# An antibody Fv against the B5 domain of phenylalanine–tRNA ligase

The surface this antibody covers combines a cluster of arginines, several acidic side chains and a few exposed hydrophobic residues, spread over helices, a strand and loops. It belongs to the B5 domain of the phenylalanine–tRNA ligase beta subunit from *Nitrosococcus oceani*.

Target sequence: PPQATIILRKARIHRVLGVEIAESRITEQLTRLGLKVERIEEGWEVKVPSFRFDLALEVDLIEELGRLYGYDRLPS

Starting design: VH: QVQLVQSGAEVKKPGASVKVSCKAFGYTFTKYDIHWVRQAPGQGLEWVGWIIPLNGNTNYAQKFQGRVTMTRDTSISTAYMELSRLRSDDTAVYYCAREGNSRDGFDIWGQGTMVTVSS VL: DIQMTQSPSSVSASVGDRVTIACRASESILSELNWYQQRPGKAPQLLIYAASNLASGVPSRFSGSGSGTDFTLTINSLQPEDFATYYCQQTQKTPYTFGGGTKLEIK

This is the structural model for those sequences.
Amino acid sequence: PPQATIILRKARIHRVLGVEIAESRITEQLTRLGLKVERIEEGWEVKVPSFRFDLALEVDLIEELGRLYGYDRLPS
Amino acid sequence: QVQLVQSGAEVKKPGASVKVSCKAFGYTFTKYDIHWVRQAPGQGLEWVGWIIPLNGNTNYAQKFQGRVTMTRDTSISTAYMELSRLRSDDTAVYYCAREGNSRDGFDIWGQGTMVTVSS
Amino acid sequence: DIQMTQSPSSVSASVGDRVTIACRASESILSELNWYQQRPGKAPQLLIYAASNLASGVPSRFSGSGSGTDFTLTINSLQPEDFATYYCQQTQKTPYTFGGGTKLEIK
């Protein structure tokens, strides 16, 4: 079955989460989720395995990044 | 199926406030951002701002900062825009619009709410 | 703020004609450019997103091209339902701005 491809924009991550996350950390976190990532000018092209039905939209990726980031340093 | 339905037309006097509602149907409200765009009679489109239903975060165009408040109620899938200290040049149709998936533009628009401000 | 300049402001054309509408950004917006169609008394409807991608349900006679600062919308073989006003929009940075519109009229 085909993999889903999501364009993840760095600006949208900031808009939704309200924090700046280093690009290398974003790449690391996406890779830890089992995703294939390629850097592009506006952010990342992310290929999602077919078994991850919960990751269909840009916002789904951002929610996952927020969870991983929150263990360490989200503002309070 | 997927649609945004807005509250009805309003006639207001200068200095009053107006609150327009925008109810989402047919999709998961918290998965997509909501924008407000207005159009004065015979004029083009002007972006007012956005709200992120997931967390309530907002961004307003500078000319509306201090006069506009965008809110949402996720329990009824509804976004709101309140504009205060109305002036005659706020007379416009106000649209809510859903921002689609990444770079997908505003793929669903409400039907518009005419707000008329006259003395 | 990024200014979006649309040309022409109006155009008269016949059914079956090919029409091109231009949109220029005051600074690079990459491919963050959308096109909308608005019929009188109606809300805008998305035609093209990310400069060149057709929105769901949009006929293939519509196409978009460009990147950076210069963009075009092309309508091949105009149909009666295509007579409307067309707007470009940048979403590179806030405030999101629209072009001034192009009114497409019969004849």
């Amino acid at each position: 079955p085909p993999q889903a491809t999501i364009i993840l924009r760095k600006a949208r991550i900031h808009r939704v989460l309200g924090v700046e996350i280093a690009e290398s950390r974003i790449t690391e976190q996406l890779t830890r989720l089992g995703l294939k990532v390629e850097r592009i000018e506006e952010g990342w092209e992310v290929k999602v395995p077919s078994f991850r039905f919960d990751l269909a939209l840009e916002v789904d990726l951002i929610e996952e990044l927020g969870r991983l980031y929150g263990y360490d340093r989200l503002p309070s | 199926q997927v649609q945004l339905v807005q509250s009805g037309a309003e006639v207001k006097k200068p200095g009053a406030s107006v609150k327009v509602s925008c109810k989402a149907f047919g999709y998961t409200f918290t998965k997509y951002d909501i924008h407000w765009v207005r159009q004065a009679p015979g004029q083009g489109l002007e972006w007012v701002g956005w709200i992120i239903p997931l967390n309530g975060n907002t961004n307003y165009a500078q000319k509306f900062q201090g006069r506009v408040t965008m809110t949402r109620d996720t329990s009824i899938s509804t976004a709101y825009m309140e504009l205060s200290r109305l002036r005659s040049d706020d007379t416009a149709v106000y649209y809510c619009a859903r921002e689609g998936n990444s770079r997908d533009g505003f793929d669903i628009w409400g039907q518009g709410t005419m707000v008329t401000v006259s003395s | 703020d990024i200014q979006m300049t649309q040309s022409p402001s109006s155009v008269s054309a016949s059914v079956g004609d090919r029409v091109t509408i231009a949109c220029r950004a005051s600074e690079s917006i990459l491919s963050e450019l959308n096109w909308y169609q608005q019929r009188p008394g109606k809300a805008p409807q998305l035609l093209i997103y990310a400069a060149s991608n057709l929105a769901s349900g949009v006929p293939s006679r519509f196409s978009g091209s460009g990147s950076g600062t210069d963009f075009t919308l092309t309508i091949n073989s105009l149909q009666p339902e295509d007579f409307a006003t067309y707007y470009c929009q940048q979403t590179q940075k806030t405030p999101y701005t629209f072009g001034g519109g192009t009114k497409l009229e019969i004849k």

Antibody residues carry the label VH or VL, and unlabelled residues belong to the target. Numbering is sequential along each chain and follows no antibody scheme. All structures and outcomes here are computed predictions, with no experiment behind them. Each design makes one edit to the running best, initially the starting design, and is compared with it.

## Contacts with E63 and E41

The first edit is VH L54→V in CDR-H2, where the leucine rests against E63. The design ranks worse, and no reliable binding pose emerges. Valine is shorter and branches closer to the backbone, so it may fail to reach the target helix.

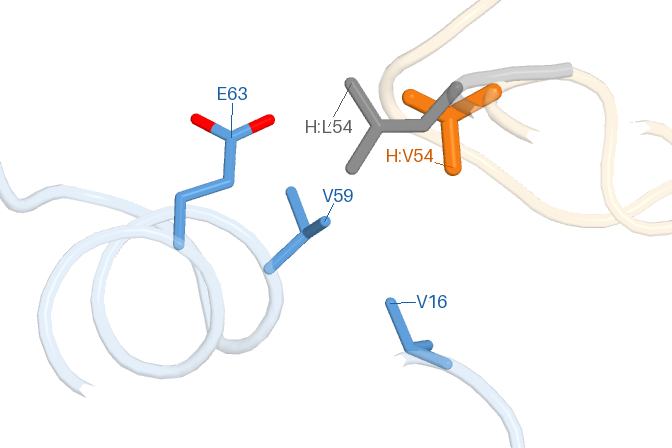
VH L54→V, with the old side chain in gray, the new one in orange, and target residues V16, V59 and E63 in blue. Only one of the repeated predictions is pictured each time, with dashes for its possible hydrogen bonds; the discussion ignores those that don't recur across predictions.

VL L30→S replaces a CDR-L1 leucine that lies against E41. This design scores above the start and becomes the running best. The serine hydrogen-bonds to E41, and a hydroxyl probably suits that carboxylate better than a hydrocarbon does. Among other shifts, VH N101 gains hydrogen bonds to R12 and the V59 backbone while losing one to the E58 backbone, and VH K31 loses its salt bridge to E63.

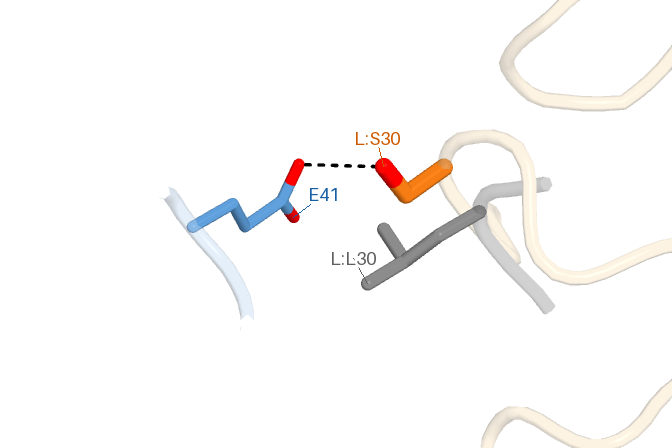
VL L30→S beside target residue E41.

## CDR-H3 and the arginine cluster

VH N101→M changes the CDR-H3 asparagine that now touches E58 and hydrogen-bonds to R12 and the V59 backbone. The result is a large predicted loss. The antibody cannot be placed with confidence, plausibly because the longer methionine lacks an amide that can both donate and accept hydrogen bonds.

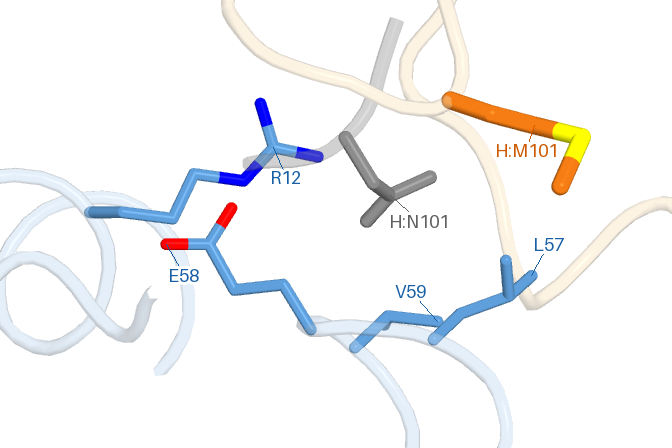
VH N101→M among target residues R12, L57, E58 and V59.

VH R103→L replaces an arginine that lies across I7, R9 and E42 and forms a salt bridge with E42. The edit is predicted to strengthen binding and is carried forward. Leucine touches the same residues without the salt bridge. Nonpolar contact seems to matter more than charge here, and removing a positive charge beside R9 may also help.

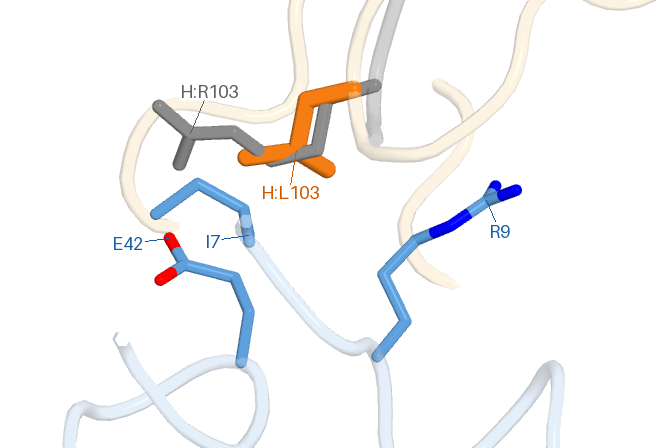
VH R103→L with target residues I7, R9 and E42.

Next comes VH S102→Q. The serine touches I7 and hydrogen-bonds to its backbone, while its own backbone bonds to R9 and E58. The design scores far below the running best. It yields no dependable pose, and glutamine is probably too large for a spot where the loop runs so close to the target.

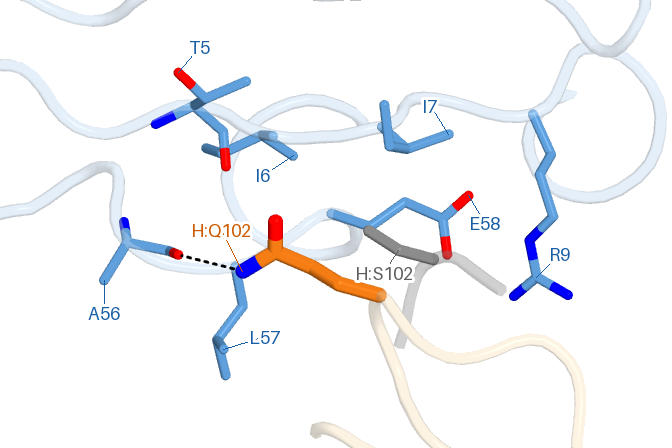
VH S102→Q amid target residues including I6, I7, R9 and E58.

VH E99→Q alters the glutamate that forms salt bridges with R9 and R15. Binding is predicted to weaken sharply, and the arrangement of the complex becomes uncertain. Glutamine keeps nearly the same shape but is neutral, which suggests that the arginines need a negative partner here.

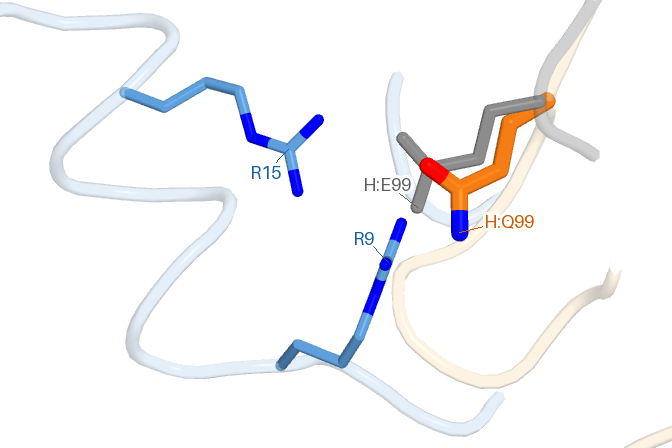
VH E99→Q laid onto the earlier design's pose, with target residues R9 and R15.

In CDR-L3, VL Y96→F removes the hydroxyl from a tyrosine that hydrogen-bonds to R15. This design ranks better and takes over as the running best. Phenylalanine only grazes R15, so the contacts do not explain the gain. The lost bond may be dispensable because VH D33 and VH E99 already pair with that arginine.

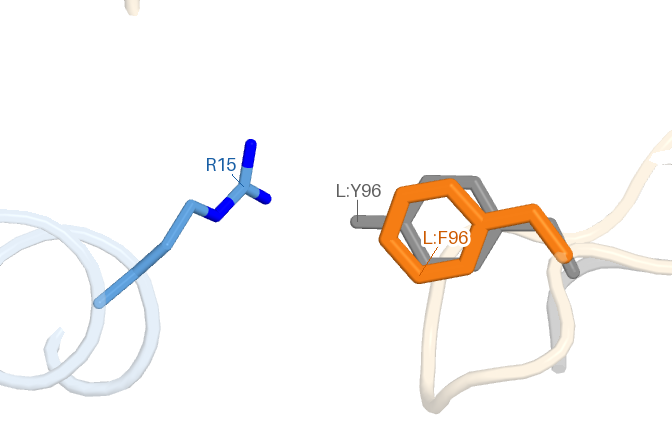
VL Y96→F near target residue R15.

VH N101→P returns to the asparagine, which now lies along L57, E58 and V59 and retains its bonds to R12 and the V59 backbone. The design ranks far worse, with no trustworthy pose. Like methionine, proline cannot supply the amide's hydrogen bonds, and its ring may also distort the loop.

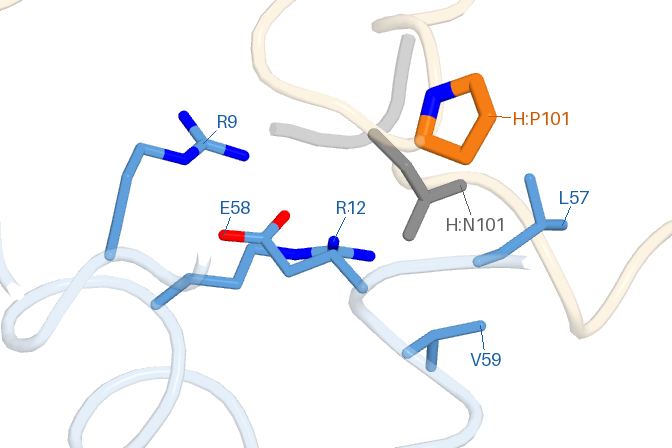
VH N101→P laid onto the earlier design's pose, with target residues R9, R12, L57, E58 and V59.

## The L57 patch and nearby charges

VH Y32→L exchanges the CDR-H1 tyrosine that leans on L57 for an aliphatic residue. A large predicted loss follows. Leucine makes no lasting contact with the target, and VH N101 trades its bonds to R12 and the V59 backbone for one to the E58 backbone. The aromatic ring appears to provide a reach and shape that leucine lacks.

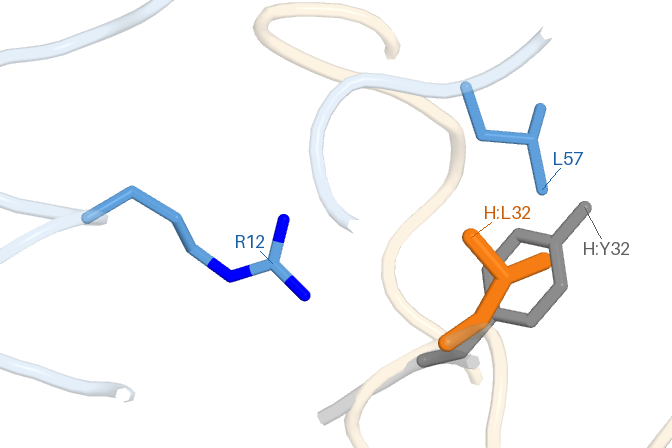
VH Y32→L with target residues R12 and L57.

VH E99→D shortens the side chain that pairs with R9 and R15 while keeping its charge. It scores far below the running best, and the pose is unresolved. Taken with the glutamine variant, this suggests that bridging the arginines requires both the negative charge and the full length of glutamate.

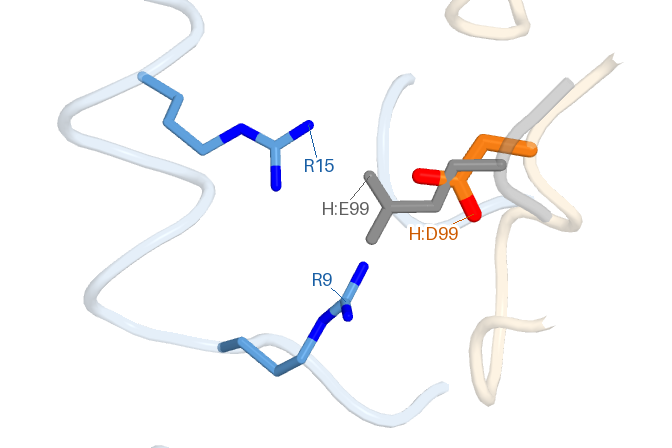
VH E99→D beside target residues R9 and R15.

VH Y32→F keeps the ring that meets L57 and removes its hydroxyl. The design ranks worse, though the drop is smaller than with leucine. Phenylalanine still touches L57, but VH N101 changes partners in the same way as before. A reasonable inference is that the ring supplies the L57 contact, while the hydroxyl helps hold CDR-H3 in position.

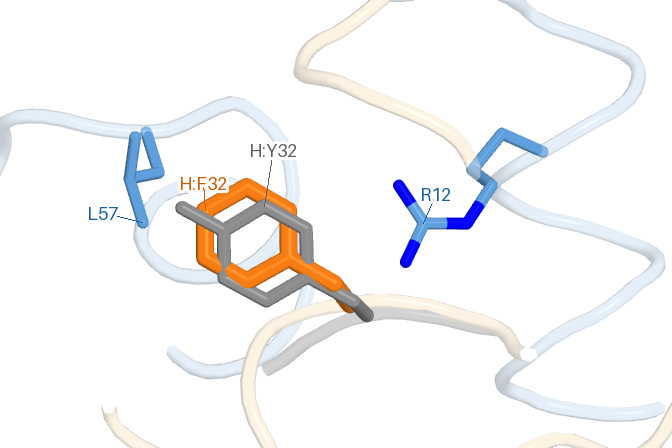
VH Y32→F near target residues R12 and L57.

VH K31→L replaces a lysine that stretches over L57 and V59 and forms a salt bridge with D60. The edit is predicted to weaken binding. Leucine preserves the hydrophobic contacts, leaving the missing salt bridge as the likely cause. Compare VH position 103, where a similar exchange brings a predicted gain: the value of a charge seems to depend on its neighbours.

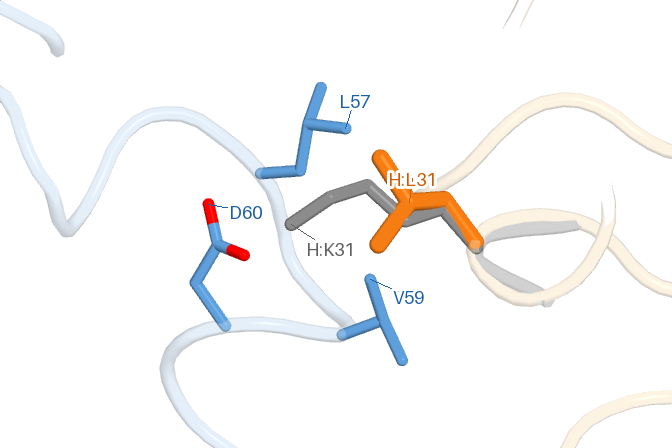
VH K31→L with target residues L57, V59 and D60.

## CDR-H3 and the strand around I7

VH L103→H puts a polar ring in place of the leucine covering I7, R9 and E42. This design falls far below the running best. Histidine only brushes R9, and VH N101 again loses its bonds to R12 and the V59 backbone. Leucine and arginine both offer aliphatic carbons to this patch, and a flat, rigid ring probably fits it less well.

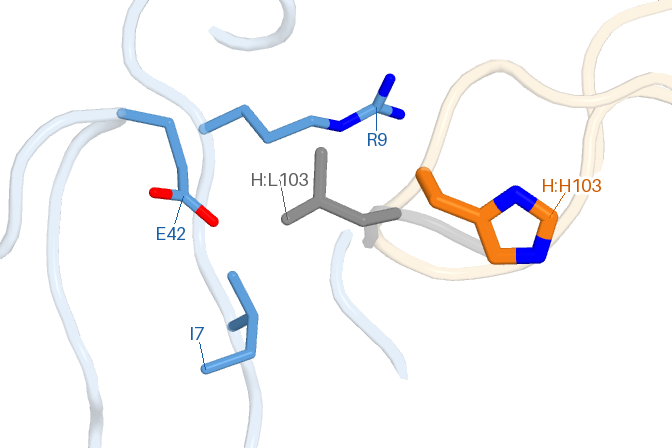
VH L103→H with target residues I7, R9 and E42.

VH G105→S adds a side chain to a CDR-H3 glycine that has no persistent contact with the target. The predicted loss is large, and no convincing pose is found. Contacts offer no explanation, but glycine may permit a backbone conformation or a tight fit within the antibody that serine disturbs.

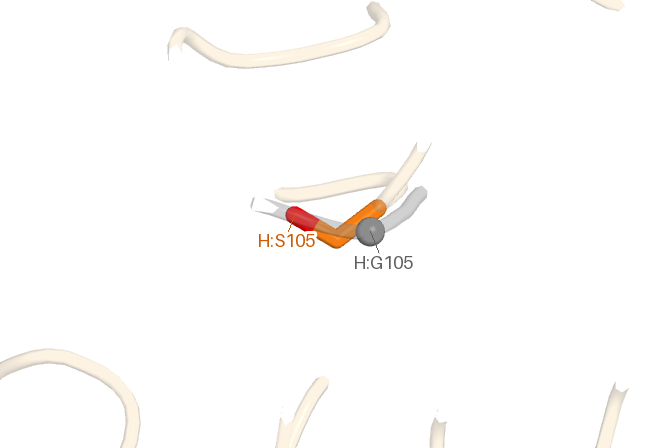
VH G105→S, with no target residue close enough to be drawn.

VH S102→T adds a methyl group to the serine that sits against I7, bonds to its backbone, and uses its own backbone to bond to R9 and E58. The design ranks far worse. Threonine keeps the bond to I7 and touches R9, but the close fit against I7 and the bonds to R9 and E58 disappear. As with glutamine, extra bulk probably keeps the loop from seating closely.

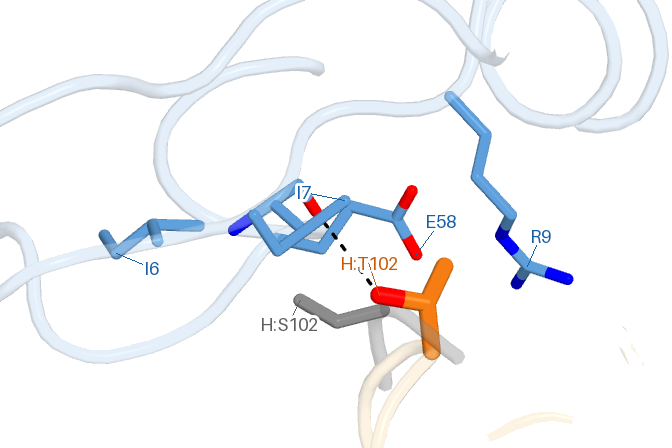
VH S102→T among target residues I6, I7, R9 and E58.

## The interface as a whole

The best design overall carries VL L30→S / VH R103→L / VL Y96→F and ranks far better than the start. Its interface is predicted with confidence.

Final design: VH: QVQLVQSGAEVKKPGASVKVSCKAFGYTFTKYDIHWVRQAPGQGLEWVGWIIPLNGNTNYAQKFQGRVTMTRDTSISTAYMELSRLRSDDTAVYYCAREGNSLDGFDIWGQGTMVTVSS VL: DIQMTQSPSSVSASVGDRVTIACRASESISSELNWYQQRPGKAPQLLIYAASNLASGVPSRFSGSGSGTDFTLTINSLQPEDFATYYCQQTQKTPFTFGGGTKLEIK

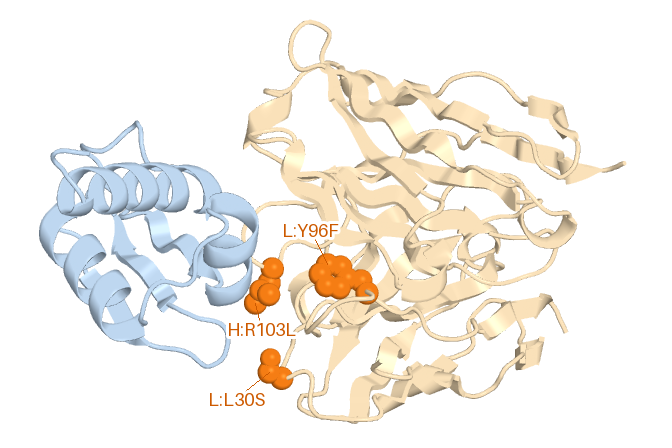
The whole final complex, with the target in pale blue, the antibody in pale orange, and side chains that differ from the start as orange spheres.

The predictions favor a closely fitted CDR-H3. It needs a full-length glutamate at VH 99 for R9 and R15, an asparagine at VH 101 for R12 and the V59 backbone, a small serine at VH 102 against the strand, an aliphatic leucine at VH 103 and a glycine at VH 105.

Around that loop, they favor tyrosine at VH 32 on L57, lysine at VH 31 reaching D60, and leucine over valine at VH 54. Serine is preferred to leucine at VL 30, beside the acidic E41 and E42, and phenylalanine to tyrosine at VL 96. VH D33, VH W50, VH I52 and VH N55 engage the helical surface formed by R12, R15 and V16, but no edit tests their importance.

The changes to avoid are extra bulk at VH 102 or VH 105, a neutral or shortened side chain at VH 99, loss of the amide at VH 101, histidine at VH 103, and loss of the VH K31 charge or the VH Y32 ring or hydroxyl. In these predictions, even a conservative edit can be costly where the fit is close.